# Substitutions in an antibody Fv modelled against Immunity protein 50

The target was Immunity protein 50 of a polymorphic toxin system, from Pseudomonadota.

Target sequence: MHFSTLLIHDATLSAIYVSWEAARCDIRLLPVGLPPHMLVFEGFTSIELPRRESWGPSSSVNSSAELKTGQFEIELQSGDTLRIEAAHWSFRPEVG

Starting Fv, with heavy chain (HC) and light chain (LC) each numbered sequentially: VH: QVQLVQSGAEVKKPGSSVKVSCKASGGSFDDPLFGWVRQAPGQGLEWMGVISPVFGMTDYPQRFQGRVTITADESTATAYMELRSLRSDDTAVYYCARTIGEDDSSRGYGYWGQGTLVTVSS VL: DIQMTQSPSSLSASVGDRVTITCRASDMIKNFLNWYQHKPGEAPKLLIYSASNLHTGVPSRFSGSGSGTDFTLTINNLQPEDFATYYCQQGKKHPLSFGGGTKVEIK

Folding the sequences together gives this model.
């Protein structure tokens, strides 16, 4: 399953959870027309989660890509780009 | 080998809708993206949107938002594109296309249906 | 939205010529650029993906180069079957978009 199958353009980013001990980074997204989902990165070796841009009230996704195996970028419409290096990813509905 | 076979040509009146089918064979239906691209007479290629069957997700250009619906039926390996409120300038050849699946970053369409001519005339 | 500007819009060439088609993106698209060949009555055919990778079955006389915003498709030793319209397409950001096309005609 390729990361490109994940169509998260215009999804709203509401939260990021990091478990340091588990090397896990969970990104809560509200995709257009779907209930909340978790984009989960496991076995991360690097995360860069800038929140520099103060303009735009929405943390909406502009684009996303796996640049090469294990290297992910999520560009926000604010202009910030999240960068994650991780061994595995998954995308599933948020459940209790 | 991946093959995409589209439904036949249609003649429609303004204000009606059209639904074009695209049956996929010879590959996985869930992993790739399926896009729709049209070409009006004398015009270039225009992207109309895409579906990710594995996640049930779609995305459309703003100009088509509200007029186009792309769906997929996993049980028949068939994608559909419905365009509503047809106008004469919607006369075009409509193509379905599938990503190559080996390079997920480029979103290049490696496989294409034969095209479906939709003519909108009064 | 990312606009793709192709040039030239048309060109005339002879069999055996080397032709060069350029494509410029209005914003940074890294190497997320694809090239297609399109003949009347046929579906488009993918030639080059990710700026420089030849798609399966495409002759080696086709090549692609560039990154960022400026990209080039080169056809060496032009053949009769290469007279067609060529399109670039960016895959970086939705909505995906195509260049306006370059028609390659016989001189």
């Amino acid at each position: 399953m390729h990361f490109s199958t994940l169509l998260i353009h215009d999804a709203t980013l509401s939260a990021i959870y990091v478990s340091w001990e588990a090397a896990r980074c969970d990104i809560r997204l509200l995709p257009v027309g779907l209930p909340p989902h978790m984009l989960v990165f496991e076995g991360f070796t690097s995360i860069e989660l800038p929140r520099r841009e103060s303009w735009g009230p929405s943390s909406s996704v502009n684009s996303s890509a796996e640049l090469k195996t294990g290297q992910f970028e999520i560009e926000l419409q604010s202009g910030d780009t999240l960068r994650i290096e991780a061994a595995h990813w998954s995308f599933r509905p948020e459940v209790g | 080998q991946v093959q995409l076979v589209q439904s036949g040509a249609e003649v429609k009146k303004p204000g009606s809708s059209v639904k074009v089918s695209c049956k996929a064979s010879g590959g996985s239906f869930d992993d790739p993206l399926f896009g729709w691209v049209r070409q009006a007479p004398g015009q270039g290629l225009e992207w109309m949107g895409v579906i990710s069957p594995v996640f049930g997700m779609t995305d459309y250009p703003q100009r088509f938002q509200g007029r186009v619906t792309i769906t997929a039926d996993e049980s028949t390996a068939t994608a559909y594109m419905e365009l509503r409120s047809l106008r004469s300038d919607d006369t075009a050849v409509y193509y379905c296309a599938r990503t190559i699946g080996e390079d997920d970053s480029s979103r290049g369409y490696g496989y294409w249906g034969q095209g479906t001519l939709v003519t909108v005339s009064s | 939205d990312i606009q793709m500007t192709q040039s030239p819009s048309s060109l005339s060439a002879s069999v055996g010529d080397r032709v060069t088609i350029t494509c410029r993106a209005s914003d940074m698209i890294k190497n997320f650029l694809n090239w297609y060949q399109h003949k009347p009555g046929e579906a488009p055919k993918l030639l080059i993906y990710s700026a420089s990778n030849l798609h399966t079955g495409v002759p080696s006389r086709f090549s692609g180069s560039g990154s960022g915003t400026d990209f080039t498709l080169t056809i060496n030793n032009l053949q009769p079957e290469d007279f067609a319209t060529y399109y670039c397409q960016q895959g970086k950001k939705h909505p995906l978009s195509f260049g306006g096309g370059t028609k390659v005609e016989i001189k």

All structures and binding effects were computed rather than measured, and may be mistaken.

## HC F55Y and HC M57L

Compared with the starting design, HC F55Y with M57L produced far looser predicted binding. HC F55 had rested against target M1, T5, L6, W89 and F91, and HC M57 against target L7, I8, P31, L34 and F91. An added hydroxyl or a branched side chain may have fitted this largely nonpolar surface poorly, but the mutant could not be placed reliably.

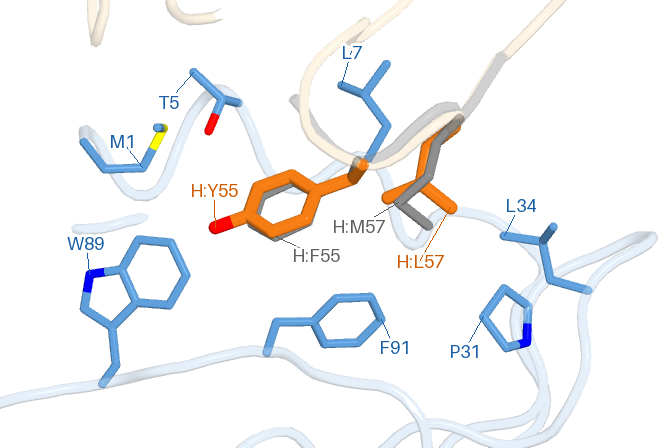
HC F55Y and M57L near target M1, L7 and F91, with old side chains gray, new ones orange and target residues blue. Dashes in these pictures mark polar contacts in a single prediction; the description keeps to bonds found in a majority of the models.

## HC S52T and HC R107H

The HC S52T, R107H form was predicted to grip the target much less tightly. HC S52 had touched target L7 and hydrogen-bonded to the T5 backbone, while HC R107 had bonded to the backbone of target S64. Threonine branches near the main chain and histidine lacks arginine's reach, but without a dependable modelled complex both explanations remained conjecture.

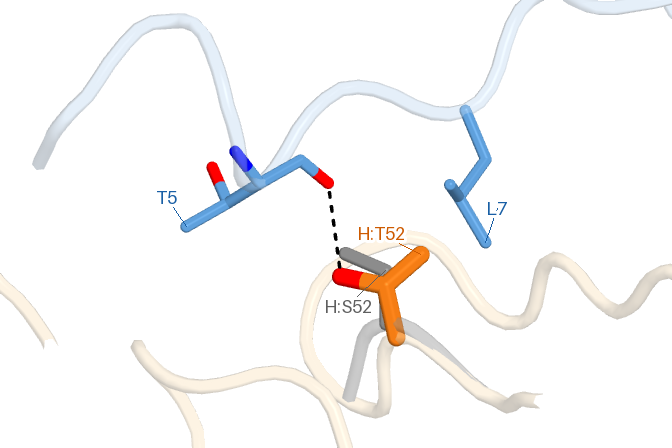
HC S52T beside target T5 and L7.

## LC H94Y

The LC H94Y mutant was expected to bind more tightly, and became the incumbent. Histidine had contacted only target H9, whereas tyrosine also reached L7, suggesting that the larger ring covered more nonpolar surface. Elsewhere, HC S105 gained a hydrogen bond to the backbone of target E66.

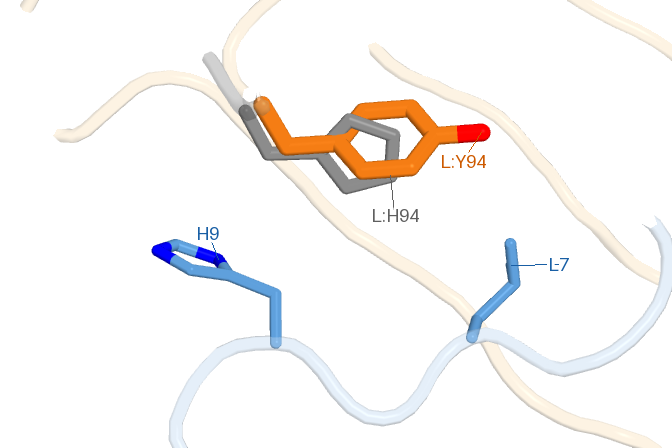
LC H94Y beside target L7 and H9.

## HC F55R and HC R107G

Introducing HC F55R and R107G sharply decreased predicted affinity. Arginine at HC 55 still met target M1 and L6 but lost T5, W89 and F91, plausibly because a charged chain replaced a flat ring poorly. Glycine at HC 107 made no lasting contact. Hydrogen bonds from HC S52 and S105 also disappeared, although HC V50 reached target L7.

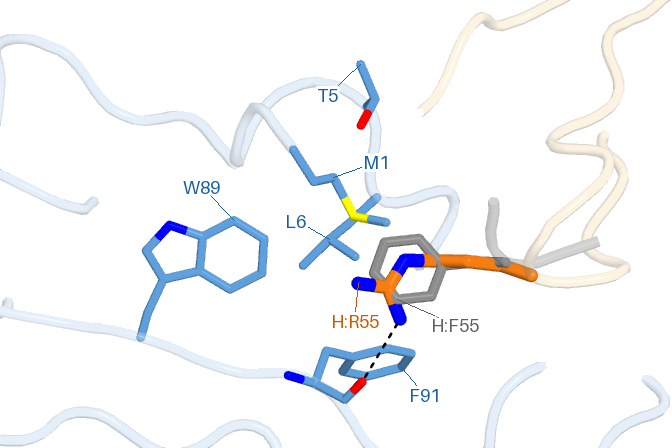
HC F55R among target M1, L6, W89 and F91.

## HC F55I and HC D59N

With HC F55I and D59N, predicted affinity fell steeply. Isoleucine kept HC 55 hydrophobic but removed its ring, and asparagine neutralised the aspartate that had hydrogen-bonded to target H9. No trustworthy binding arrangement emerged to distinguish their effects.

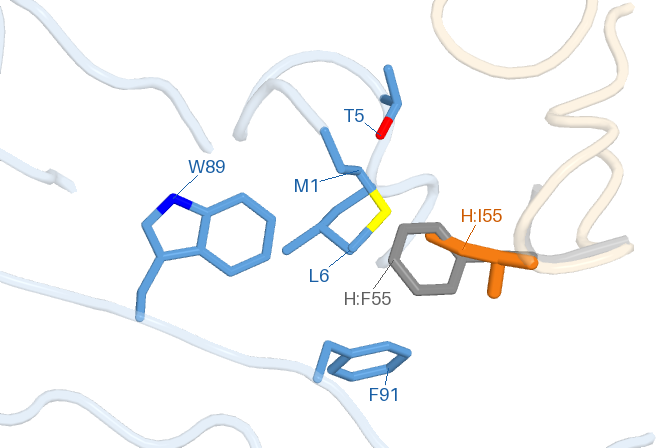
HC F55I among target M1, L6, W89 and F91.

## HC F55Y and LC Y94R

Set against the incumbent, the HC F55Y, LC Y94R mutant bound far more weakly in prediction. Both substitutions added polarity where rings had met nonpolar target residues, including F91 for HC 55 and L7 for LC 94. The modelled complex was too uncertain to reveal new contacts.

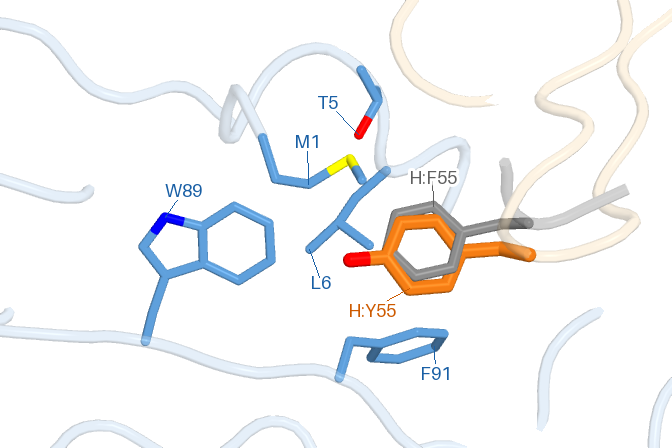
HC F55Y among target M1, L6, W89 and F91.

## LC Y94R

LC Y94R alone produced much looser computed binding than the incumbent. Arginine retained target L7 but lost H9, while LC K92 lost its hydrogen bond to target S63 and LC K93 its packing against N62. Removing the ring appeared to unsettle the surrounding loop.

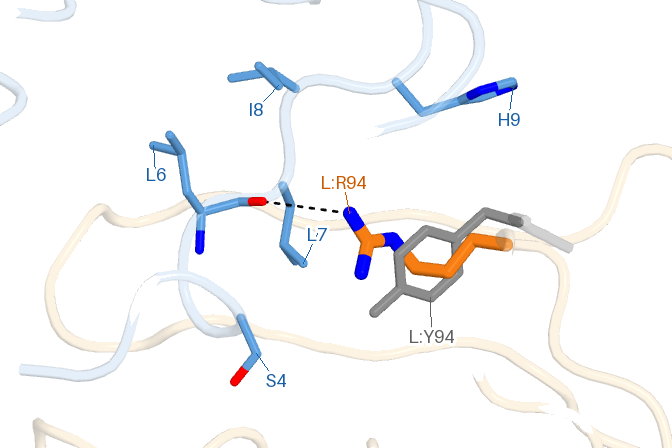
LC Y94R near target L7, I8 and H9.

## HC G101Y and LC Y94R

The HC G101Y, LC Y94R form was predicted to hold the target far less tightly. The HC G101 backbone had hydrogen-bonded to target H2, which tyrosine only grazed. LC R94 touched target L7 and bonded to H9 through its backbone. Since Y94R had fared badly alone, the cost of G101Y remained unclear.

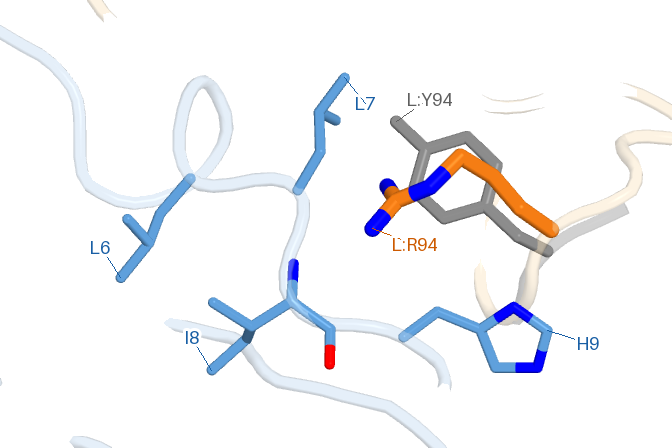
LC Y94R near target L6, L7 and H9.

## HC D59Y and LC K30W

The HC D59Y, LC K30W mutant was expected to bind much less tightly than the incumbent. HC Y59 lay against target H9 without aspartate's hydrogen bond. LC W30 met target L67 but gave up the salt bridge to E73, and LC K92 switched from target E75 to E73. Losing a positive charge beside these glutamates may have contributed.

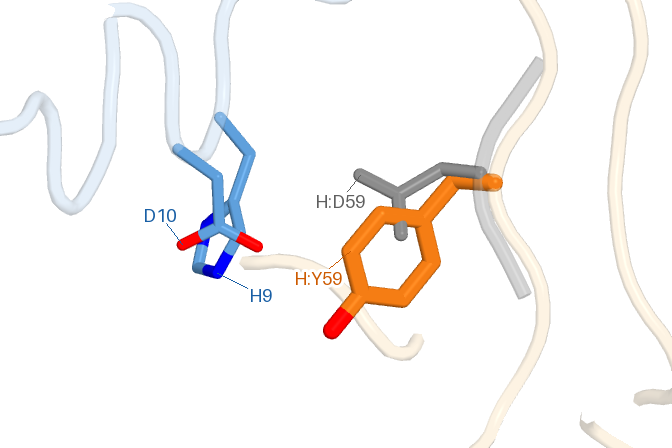
HC D59Y beside target H9 and D10.

## HC F55I and LC F32M

Introducing HC F55I and LC F32M greatly decreased modelled affinity. Besides the ring at HC 55, this removed one that had lain against target A65 and L67. Hydrophobicity alone may not have replaced aromatic shape, though the mutant's position on the target was unresolved.

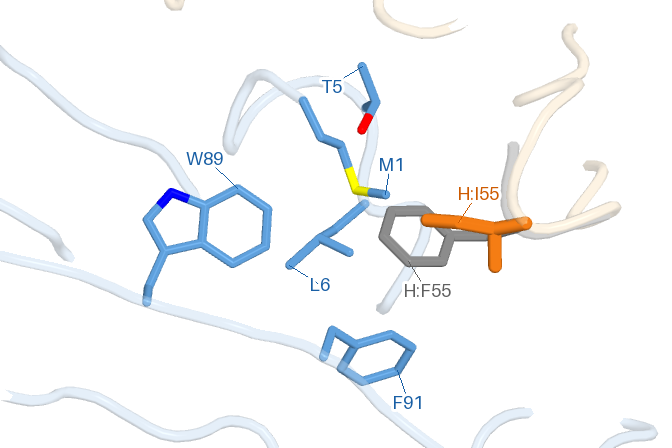
HC F55I near target T5, W89 and F91.

## HC L33V

When the binder carried HC L33V, its predicted affinity fell. Leucine had spanned target T5 and L7, whereas valine touched only T5. Being a carbon shorter, it probably could not reach far enough.

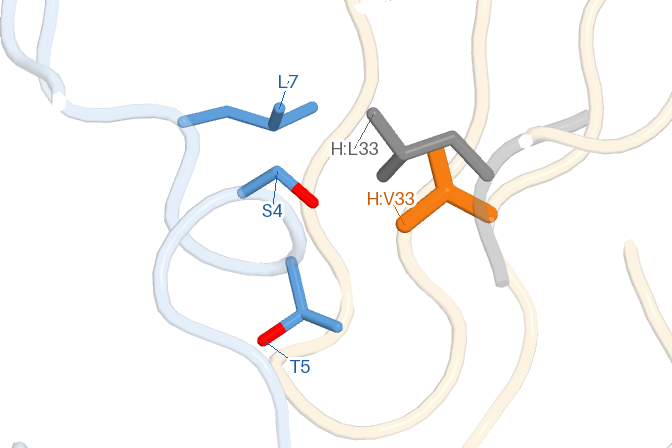
HC L33V near target S4, T5 and L7.

## HC D59L and LC K93T

Relative to the incumbent, the HC D59L, LC K93T mutant bound more tightly in prediction, and replaced it. HC L59 gave up the hydrogen bond to target H9 but lay against both H9 and L7. LC T93 still touched target N62, without lysine's hydrogen bond. LC Y94 gained a backbone bond to target H9, while HC S105 and LC K92 lost hydrogen bonds. Better burial of target L7 may have outweighed these losses, although neither substitution was tested alone.

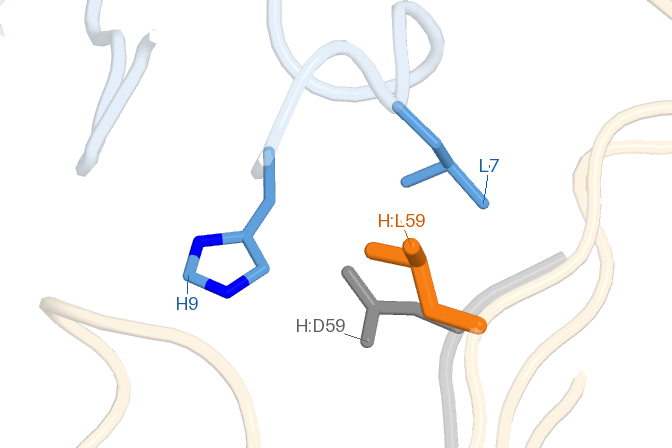
HC D59L beside target L7 and H9.

## HC S52N and LC K30R

HC S52N with LC K30R produced tighter predicted binding, and both were carried forward. HC N52 preserved serine's contact with target L7 and its bond to the T5 backbone. LC R30 kept the salt bridge to target E73 and added contact with L67, despite approaching the like-charged R83. HC P32 now met target M1 and T5, while HC F55 lost T5 and W89. Extending the packing while conserving polar bonds may have helped, but the credit could not be divided.

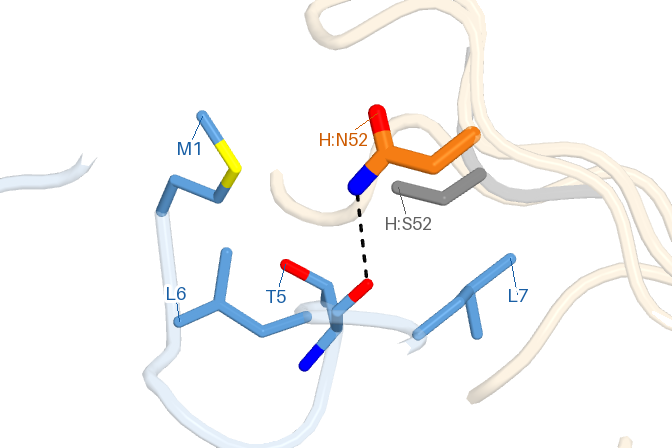
HC S52N near target M1, T5 and L7.

## LC F32L and LC Y94A

The LC F32L, Y94A form was predicted to grip the target far less tightly. LC L32 lost phenylalanine's contact with target A65. LC A94 still touched target H9 but lost both its backbone bond there and its contact with L7. New hydrogen bonds from HC N52 and D104 apparently did not compensate for the smaller side chains.

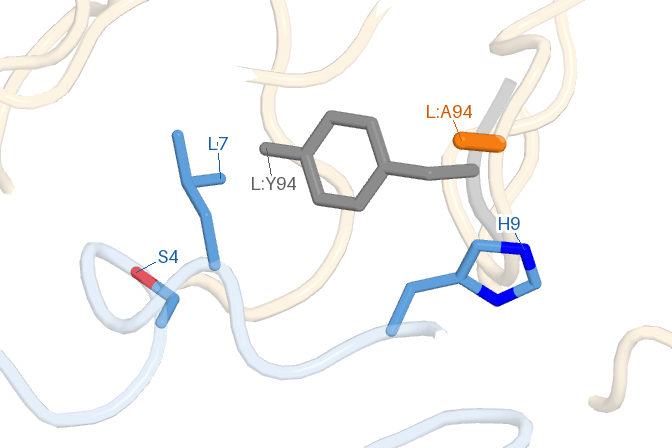
LC Y94A near target S4, L7 and H9.

## HC M57S and HC L59V

The HC M57S, L59V mutant was expected to bind less tightly than the incumbent. Both shorter residues still touched target L7, but HC S57 lost I8, P31 and F91, and HC V59 lost H9. Reduced coverage probably outweighed a regained backbone bond from HC G101 to target H2.

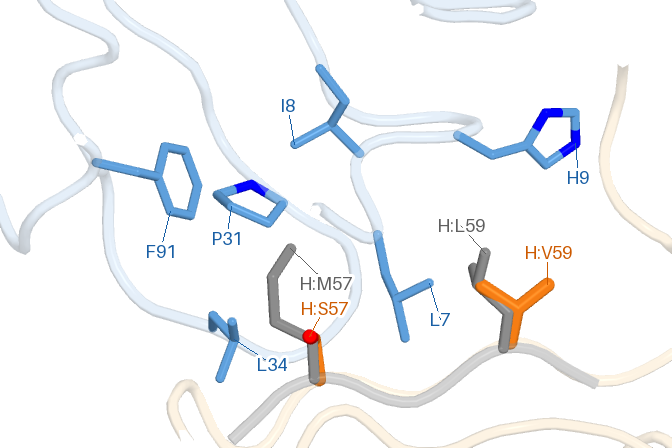
HC M57S and L59V near target L7, H9, P31 and F91.

## The final design and the target's preferences

The best design carried HC S52N and D59L with LC K30R, K93T and H94Y, and was predicted to bind far better than the starting Fv.

Final sequence: VH: QVQLVQSGAEVKKPGSSVKVSCKASGGSFDDPLFGWVRQAPGQGLEWMGVINPVFGMTLYPQRFQGRVTITADESTATAYMELRSLRSDDTAVYYCARTIGEDDSSRGYGYWGQGTLVTVSS VL: DIQMTQSPSSLSASVGDRVTITCRASDMIRNFLNWYQHKPGEAPKLLIYSASNLHTGVPSRFSGSGSGTDFTLTINNLQPEDFATYYCQQGKTYPLSFGGGTKVEIK

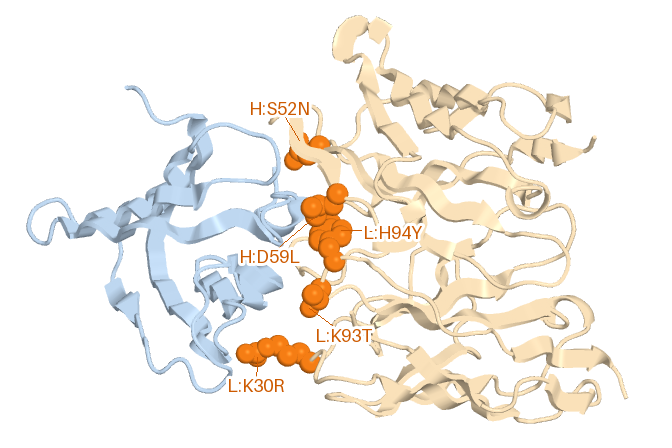
The final complex, with the target pale blue, the binder pale orange and side chains differing from the start as orange spheres.

The predictions favored close coverage of the target's N-terminal segment, especially L7 and H9. Single substitutions supported tyrosine at LC 94 over histidine or arginine, and leucine at HC 33 over valine. Paired substitutions suggested leucine at HC 59, methionine at HC 57 and asparagine at HC 52, the last bonding to the target T5 backbone. Every mutant lacking HC F55, which faced target M1, L6 and F91, fared much worse, although each carried a second change.

On the neighbouring strands, the predictions favored positive residues at LC 30 and 92 opposite target E73 and E75, phenylalanine at LC 32 against A65, threonine at LC 93 beside N62, and arginine at HC 107 reaching the S64 backbone, though none was varied alone. They argued against shortening hydrophobic side chains, replacing interface rings with charged or aliphatic residues, and removing the positive charge beside the target's glutamates.